# Side-chain requirements for an antibody against a putative Se/S carrier domain

A surface that mixes exposed strands, charged side chains and small hydrophobic patches poses a difficult chemical problem: a binder must cover the nonpolar groups while finding partners for the polar groups it removes from water. The site examined here, on a putative Se/S carrier protein-like domain-containing protein from Bacillota, was of this kind, and the binder was an antibody Fv. None of the antibodies was made or assayed, and all structures and binding effects were computed predictions.

Target sequence: MTYFSTFFTHSGAIKFSKLCIDKGIPSDSGPVPRKLSSNCGIGVKFEYDGPHEDLYTEDMERVYTLENNVYTLIADYD

Starting antibody: VH: QVQLVESGGGVVQPGRSLRLSCAASGFTFDDYYMHWVRQAPGKGLEWVAVMSDDGSYSDYVDSVKGRFTISRDNSKNTLYLQMNRLRAEDTAVYYCARTAEVDWLSSSFDSSGGLDVWGQGTTVTVSS VL: DIQMTQSPSSLSASVGDRVTITCRASQGIQKKLGWYQQKPGKAPKRLIYAASKLESGVPSRFSGSGSGTEFTLTISSVQPEDFVTYYCLQSLNFTLTFGGGTKVEIK

The predicted pose of the binder on its target:
Amino acid sequence: MTYFSTFFTHSGAIKFSKLCIDKGIPSDSGPVPRKLSSNCGIGVKFEYDGPHEDLYTEDMERVYTLENNVYTLIADYD
Amino acid sequence: QVQLVESGGGVVQPGRSLRLSCAASGFTFDDYYMHWVRQAPGKGLEWVAVMSDDGSYSDYVDSVKGRFTISRDNSKNTLYLQMNRLRAEDTAVYYCARTAEVDWLSSSFDSSGGLDVWGQGTTVTVSS
Amino acid sequence: DIQMTQSPSSLSASVGDRVTITCRASQGIQKKLGWYQQKPGKAPKRLIYAASKLESGVPSRFSGSGSGTEFTLTISSVQPEDFVTYYCLQSLNFTLTFGGGTKVEIK
């Protein structure tokens, strides 16, 4: 499943990106799309075959799923 | 046309300050992370600093921390580099560059995050 | 910090030769590597992104390969305009690192 997460801090987004690398989870990070609000302006898109809660870190702000070019909010930790 | 134009370079004495500007046009400036990259005469490329799209995050190469400040004014589509306490080793051509866009709607994970648009550069010479 | 080691620092080639340039990262960077060309007095230009994907308008004689820590730029048949300098750039996070560069010189 393709997920997209926003983060409260840049350091939180960087930590999550490193977690993806260490676990072999495909990921891309960059500026958050304008239609999604974010406190730090950086997001991480990642591919994970399981619930996103397995990868939860304290800086996660919002988590979305991407299906058929549509983002659906599935968690909001704000 | 997507374009970045640097200005503000010149010849200055060690210990002095300069402020570089980078004017952006042809794209939505406030959607992009921006960088400064420099190249000393006859040397390779060195990354200097990054600025986030909203101005809330920045980082620097160690050799300029505490001396250089990157900033942006999104209402003017302009990136800045304030360079204080200049040293001879800061002599270089300074480029501004734009971070390549991530494909957020694709299931692909092969975006590089590299630098897809560059300015022509502005020259800073620090000499006594 | 991620260190990028680019080799060779220079090489000599004749028109039509195959040229290979290598970059090694001090840690895994997935495919977050680009290759850049710089002509004298000009800004760099991106040739390859995501380790292996050609930028629009780049001749097909340029190719990139690699993942993780080792990456290669290949020019299959060097042309007169290719005798310039090449850099790799890691872009895993927002703090970037260039390789030291490779000057390709005419033999």

Residues were numbered sequentially along each chain, rather than by an antibody convention. In the starting model, heavy CDR-H3 lay across the target strands bearing Asp28 and Lys45, while the light chain met target Ile21 on a helix. A script chose the substitutions, and each trial was built on the baseline, the best design at that point.

## 1. Heavy p.Phe109Tyr/p.Ser111Arg

In CDR-H3, heavy Phe109 rested on target residues Pro26 to Asp28 and Lys45 to Glu47, and the backbone of heavy Ser111 hydrogen-bonded to target Asp28. Versus the baseline, the variant with tyrosine and arginine was predicted to be the weaker binder. It could not be placed reliably. Either enlarged side chain may have crowded the strands.

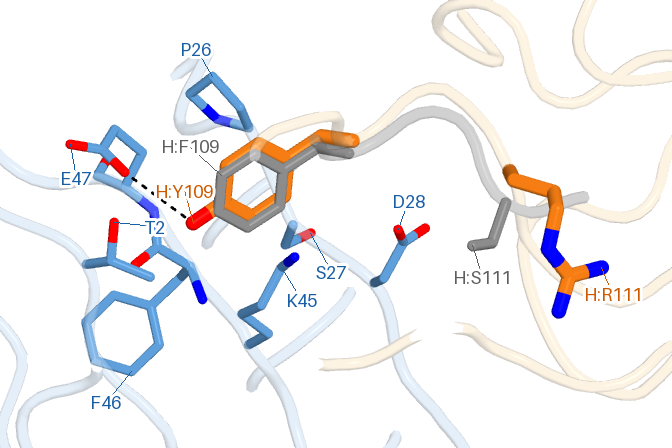
Heavy p.Phe109Tyr/p.Ser111Arg near target Pro26, Asp28 and Lys45, with old side chains gray, new ones orange and target residues blue. The close-ups each come from a single predicted structure, whose polar contacts are dashed; only those that persist from model to model count as bonds in the text.

## 2. Heavy p.Asp53Glu/p.Asp54Ser

In CDR-H2, heavy Asp53 grazed target Pro31 and Gly41, and heavy Asp54 grazed target Cys40. For predicted binding, the pair of substitutions was about neutral, and it was not retained. Glu53 kept the marginal contacts and Ser54 made no persistent one, suggesting that both positions were peripheral.

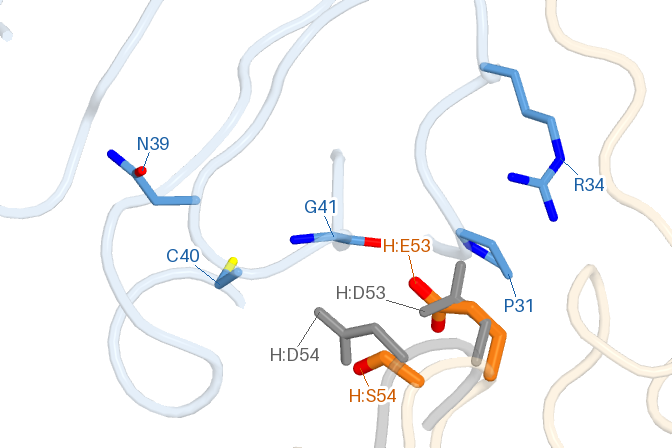
Heavy p.Asp53Glu/p.Asp54Ser beside target Pro31, Cys40 and Gly41.

## 3. Heavy p.Tyr57Arg/p.Ser106Arg

Arginine replaced heavy Tyr57, which lay against target His10, and heavy Ser106, whose backbone bonded to target Lys45. The variant's modelled grip was far looser than before. No dependable pose emerged. Loss of ring packing and added positive charge near the lysine were both plausible causes.

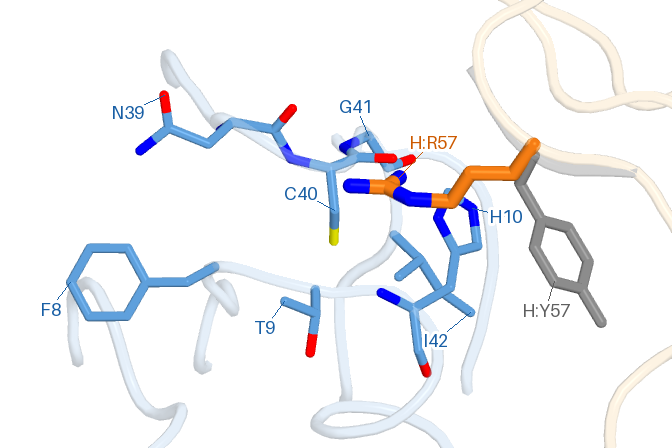
Heavy p.Tyr57Arg, with the variant laid onto the earlier pose, near target His10, Asn39 and Cys40.

## 4. Heavy p.Asp103Gly

Heavy Asp103, in CDR-H3, bonded to target Lys45 through its backbone. Per the model, glycine here probably impaired recognition. The resulting pose was uncertain. Since glycine can form the same backbone bond, the cost may have come from a more flexible loop or the lost negative charge.

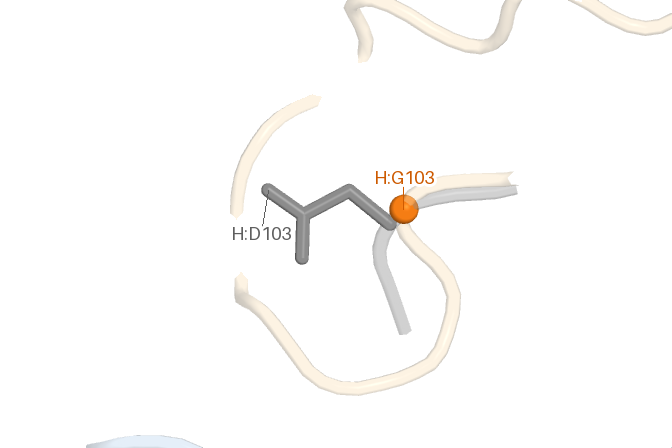
Heavy p.Asp103Gly, with no target residue close enough to draw.

## 5. Light p.Phe94Ser

Light Phe94, in CDR-L3, pressed against target Gly30 and Ile42. With serine there, predicted affinity increased, and the variant became the baseline.

Ser94 hydrogen-bonded to target His10, and the pose shifted. Heavy Trp104 took over from heavy Asp103 in making a backbone bond to target Lys45, and traded packing on target Pro31 for Tyr71. Heavy Leu105 reached target Leu66, while heavy Tyr33 lost its bond to His10. Removing the bulky ring may have let the whole interface settle differently.

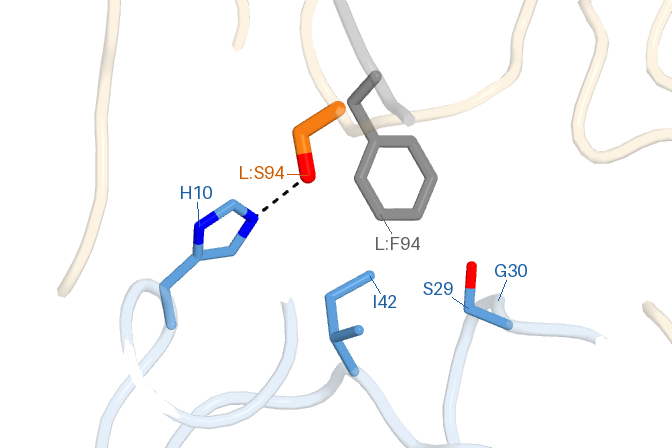
Light p.Phe94Ser among target His10, Gly30 and Ile42.

## 6. Heavy p.Tyr57Lys

Lysine replaced the CDR-H2 tyrosine that leaned on target His10. The computed binding outlook was strongly negative. No reliable placement was found, perhaps because a flexible cation could not reproduce the flat face that tyrosine offered the histidine ring.

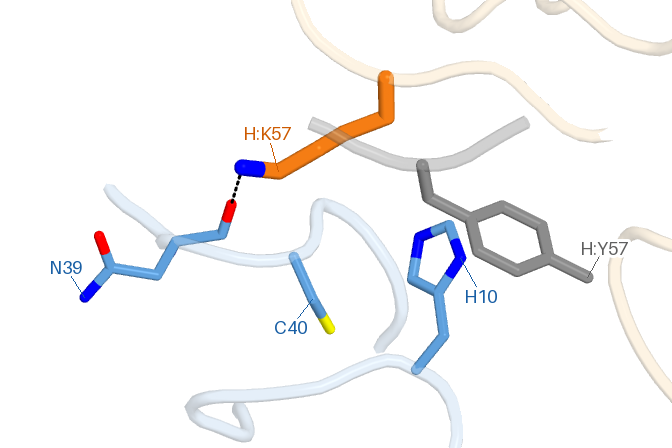
Heavy p.Tyr57Lys near target His10, Asn39 and Cys40.

## 7. Light p.Gln30Asn

Light Gln30, in CDR-L1, touched target Ile21. Versus the baseline, the asparagine variant was predicted to be the stronger binder, and it was carried forward. Asn30 kept that contact and added a hydrogen bond to the backbone of target Ser27, while light Leu92 regained its starting contact with Ile21. Shortening the side chain by one methylene apparently positioned the amide better.

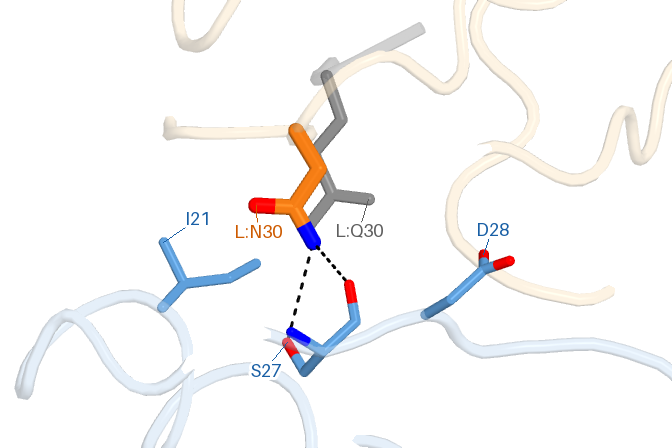
Light p.Gln30Asn with target Ile21, Ser27 and Asp28.

## 8. Light p.Leu92Ala

Light Leu92, in CDR-L3, covered target Ile21 and bonded through its backbone to target Ser29. For predicted binding, truncation to alanine was detrimental. Ala92 only brushed Ser29, and heavy Asp31 lost its salt bridge to target Arg34. A methyl group was presumably too short to reach the hydrophobic patch on the helix.

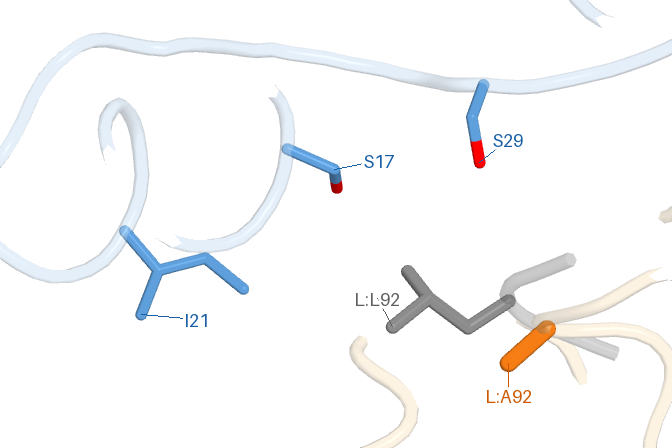
Light p.Leu92Ala beside target Ser17, Ile21 and Ser29.

## 9. Heavy p.Tyr57Arg

In this baseline, heavy Tyr57 both packed against target His10 and hydrogen-bonded to it. The arginine variant's expected grip was much looser, and its pose was unresolved. As with lysine, a cation seemed a poor replacement for the ring. This substitution alone could have explained trial 3.

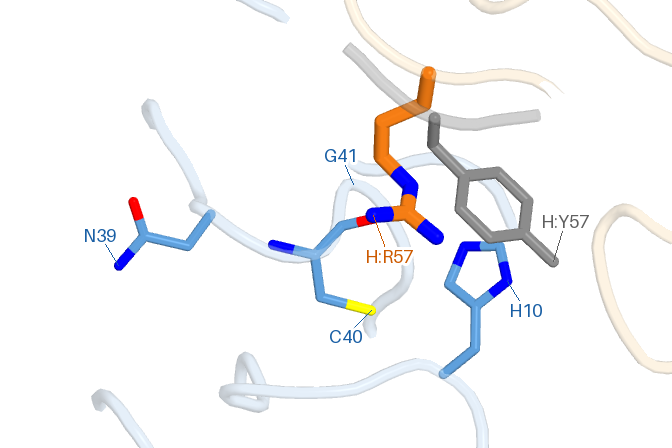
Heavy p.Tyr57Arg near target His10, Asn39, Cys40 and Gly41.

## 10. Heavy p.Tyr33Phe/p.Phe109Leu

Heavy Tyr33, in CDR-H1, contacted target Pro31 and Gly41 and bonded to the Gly41 backbone, while heavy Phe109 spanned the Asp28 and Lys45 strands. Per the model, the two substitutions probably enhanced recognition, and both entered the baseline.

Phe33 gave up the hydrogen bond but extended its packing to target Ile42. Leu109 kept all the former contacts except target Phe46. Slightly smaller nonpolar groups may have fitted better, although neither substitution could be credited separately.

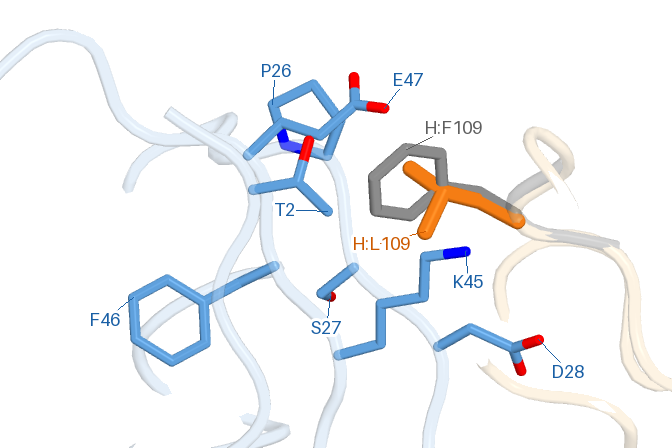
Heavy p.Phe109Leu against target Pro26 to Asp28 and Lys45 to Glu47.

## 11. Heavy p.Leu109Phe/light p.Leu92Ala

Heavy Leu109, on the target strands, reverted to phenylalanine, and light Leu92, on target Ile21 and Ser29, became alanine. Predicted affinity decreased sharply. Phe109 recovered target Phe46, but Ala92 had no lasting contact and light Asn30 left Ile21. Uncovering the helix was a likely cause, though the reversion's share was unknown.

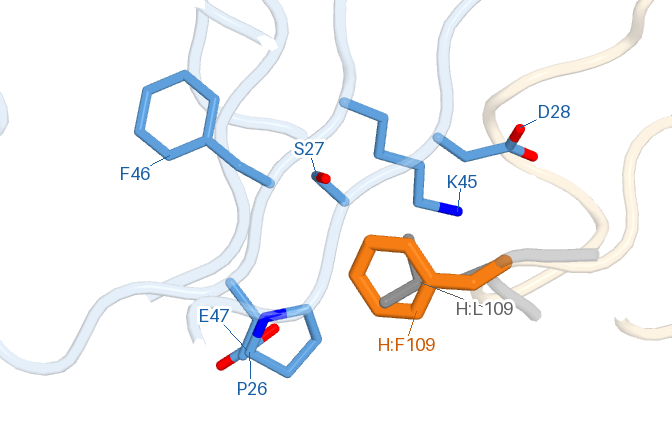
Heavy p.Leu109Phe with target Pro26, Asp28, Lys45 and Phe46.

## 12. Heavy p.Gly113Asn/light p.Asn93Asp

Heavy Gly113 had no regular target partner, whereas light Asn93 rested on target Ile14. The computed outlook for replacing both was negative. Asn113 bonded to the backbone of target Ser29, and Asp93 touched target His10 as well as Ile14, but heavy Asp110 lost its backbone bond to target Asp28. Loop strain or a charge beside isoleucine may have outweighed the new contacts.

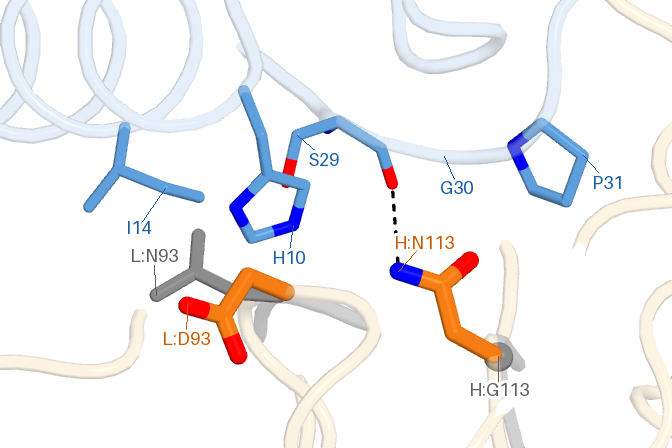
Heavy p.Gly113Asn/light p.Asn93Asp near target His10, Ile14 and Ser29.

## 13. Light p.Leu92Ala/p.Asn93Asp

Light Leu92 and Asn93 met the target helix at Ile21 and Ile14, respectively. Versus the baseline, the double variant was predicted to be a far weaker binder. Neither new residue held a contact. Light Asn30 lost target Ile21 and Ser27, and light Lys32 lost its bond to the backbone of target Ser29, suggesting that the light chain had partly lifted away.

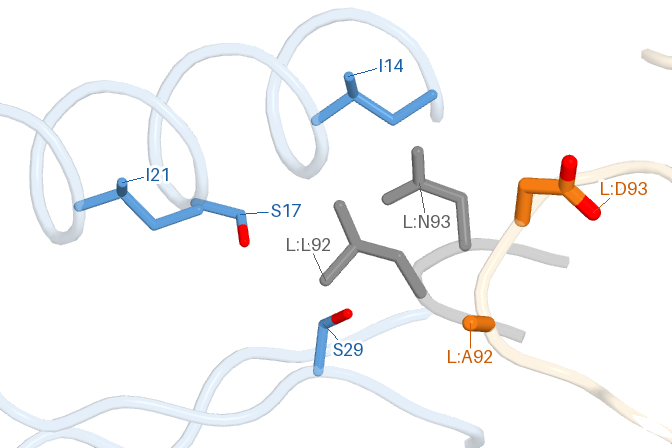
Light p.Leu92Ala/p.Asn93Asp with target Ile14, Ser17, Ile21 and Ser29.

## 14. Light p.Leu92Ala

Light Leu92, the partner of target Ile21 and Ser29, was next truncated alone. For modelled binding, this was severely detrimental. Ala92 disengaged, and light Asn30 and Lys32 lost the same contacts as in trial 13, so those losses did not require Asp93. The leucine appeared to brace neighbouring CDR-L1, and its removal cost more here than in trial 8.

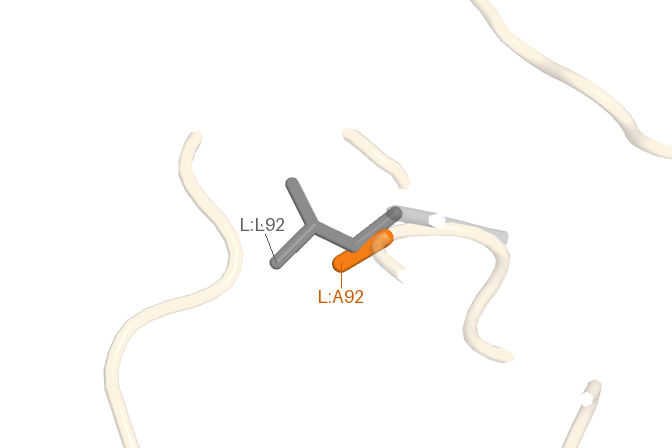
Light p.Leu92Ala, with the old binder laid onto the new pose and no target residue near enough to draw.

## 15. Heavy p.Leu109Ala

Heavy Leu109 covered target Pro26, Ser27, Asp28, Lys45 and Glu47. The alanine variant's predicted grip was looser than before. Ala109 made no stable contact, heavy Asp110 and Ser111 lost their backbone bonds to Asp28, and light Asn30 left target Ile21. New contacts from heavy Val102 to target Pro31 and heavy Trp104 to target Tyr71 did not compensate. Bulk at this position probably held the loop against the strands.

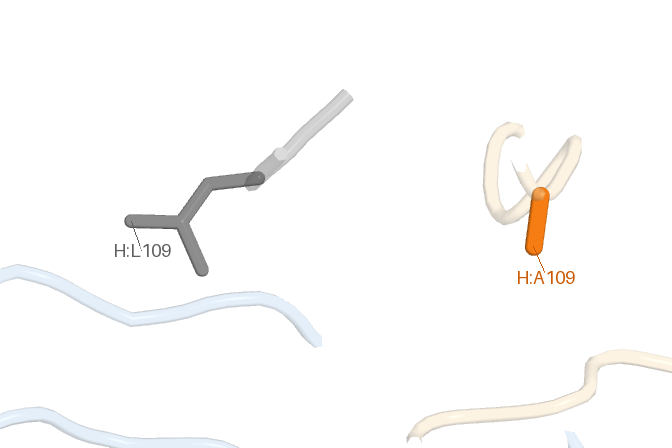
Heavy p.Leu109Ala, with the old binder laid onto the new pose and no target residue within drawing distance.

## 16. Heavy p.Ser108Asp/light p.Leu92Ala

The backbone of heavy Ser108 bonded to target Lys45, while light Leu92 engaged target Ile21 and Ser29. With both replaced, computed affinity fell steeply. Asp108 only skimmed Lys45, and Ala92 again lacked a partner. Judging from trial 14, the missing leucine was probably explanation enough.

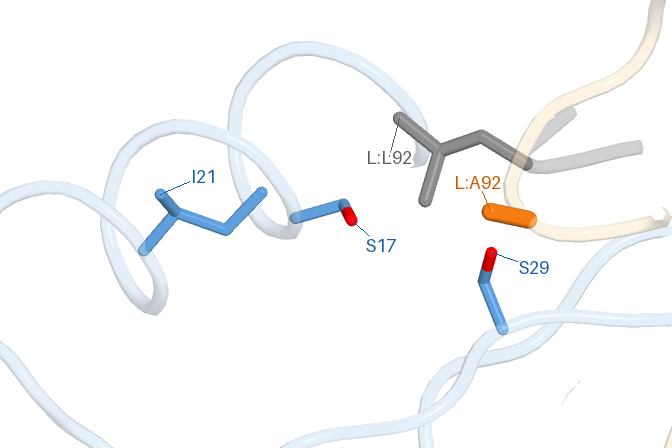
Light p.Leu92Ala near target Ser17, Ile21 and Ser29.

## 17. Heavy p.Ser108Asp

Heavy Ser108, with its backbone bond to target Lys45, was then replaced alone. The predicted outlook was roughly neutral, and the baseline was kept. Asp108 lost the bond and only grazed target Asp28. That bond therefore seemed dispensable, which supported attributing the loss in trial 16 to light Ala92.

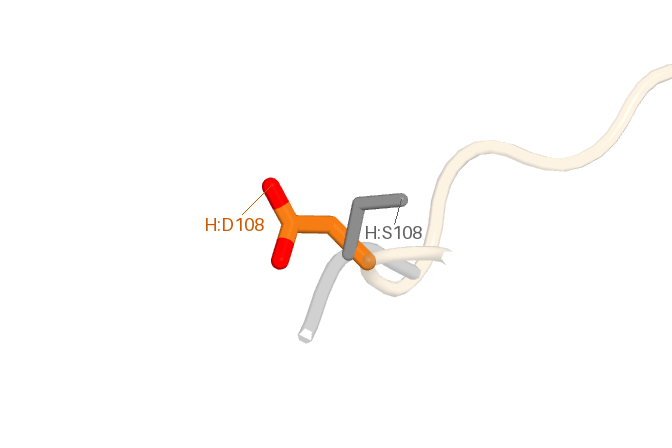
Heavy p.Ser108Asp, with no target residue close enough to appear.

## The resulting design and the demands of the site

The best design came from trial 10 and combined heavy p.Tyr33Phe/p.Phe109Leu with light p.Gln30Asn/p.Phe94Ser. It was predicted to bind far better than the starting antibody, with moderate confidence in the modelled interface.

Final antibody: VH: QVQLVESGGGVVQPGRSLRLSCAASGFTFDDYFMHWVRQAPGKGLEWVAVMSDDGSYSDYVDSVKGRFTISRDNSKNTLYLQMNRLRAEDTAVYYCARTAEVDWLSSSLDSSGGLDVWGQGTTVTVSS VL: DIQMTQSPSSLSASVGDRVTITCRASQGINKKLGWYQQKPGKAPKRLIYAASKLESGVPSRFSGSGSGTEFTLTISSVQPEDFVTYYCLQSLNSTLTFGGGTKVEIK

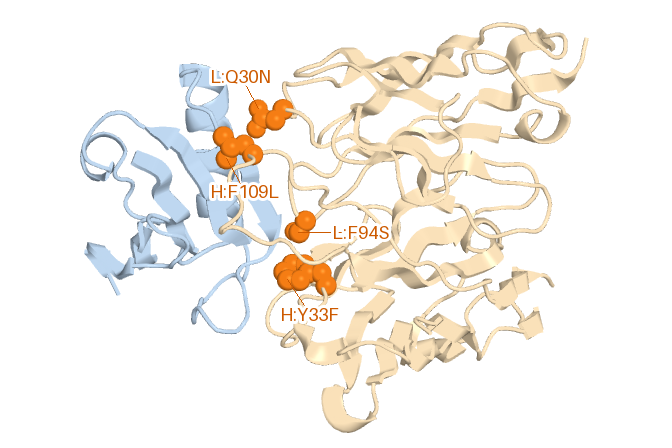
The whole final complex, with the target pale blue, the binder pale orange and side chains that differ from the start as orange spheres.

The predictions favored packing anchors surrounded by hydrogen bonds. The best-supported anchors were tyrosine at heavy 57 against target His10, leucine at light 92 against target Ile21, and a substantial nonpolar side chain at heavy 109 across the strands. Leucine at heavy 109 was favored together with phenylalanine at heavy 33. Heavy Trp104 and Leu105 also packed extensively, and light Lys32 formed a salt bridge with target Asp28, but these three were never varied.

Around the anchors, the predictions favored short polar residues: asparagine at light 30 and serine at light 94. The serine finally lay against target Ile42 without its bond to His10, so its small size may have mattered more than that bond. Heavy 53, 54 and 108 tolerated the substitutions tried. The predictions disfavored cations at heavy 57, alanine at light 92 or heavy 109, and glycine at heavy 103, as well as the unseparated pairs heavy p.Phe109Tyr/p.Ser111Arg and heavy p.Gly113Asn/light p.Asn93Asp.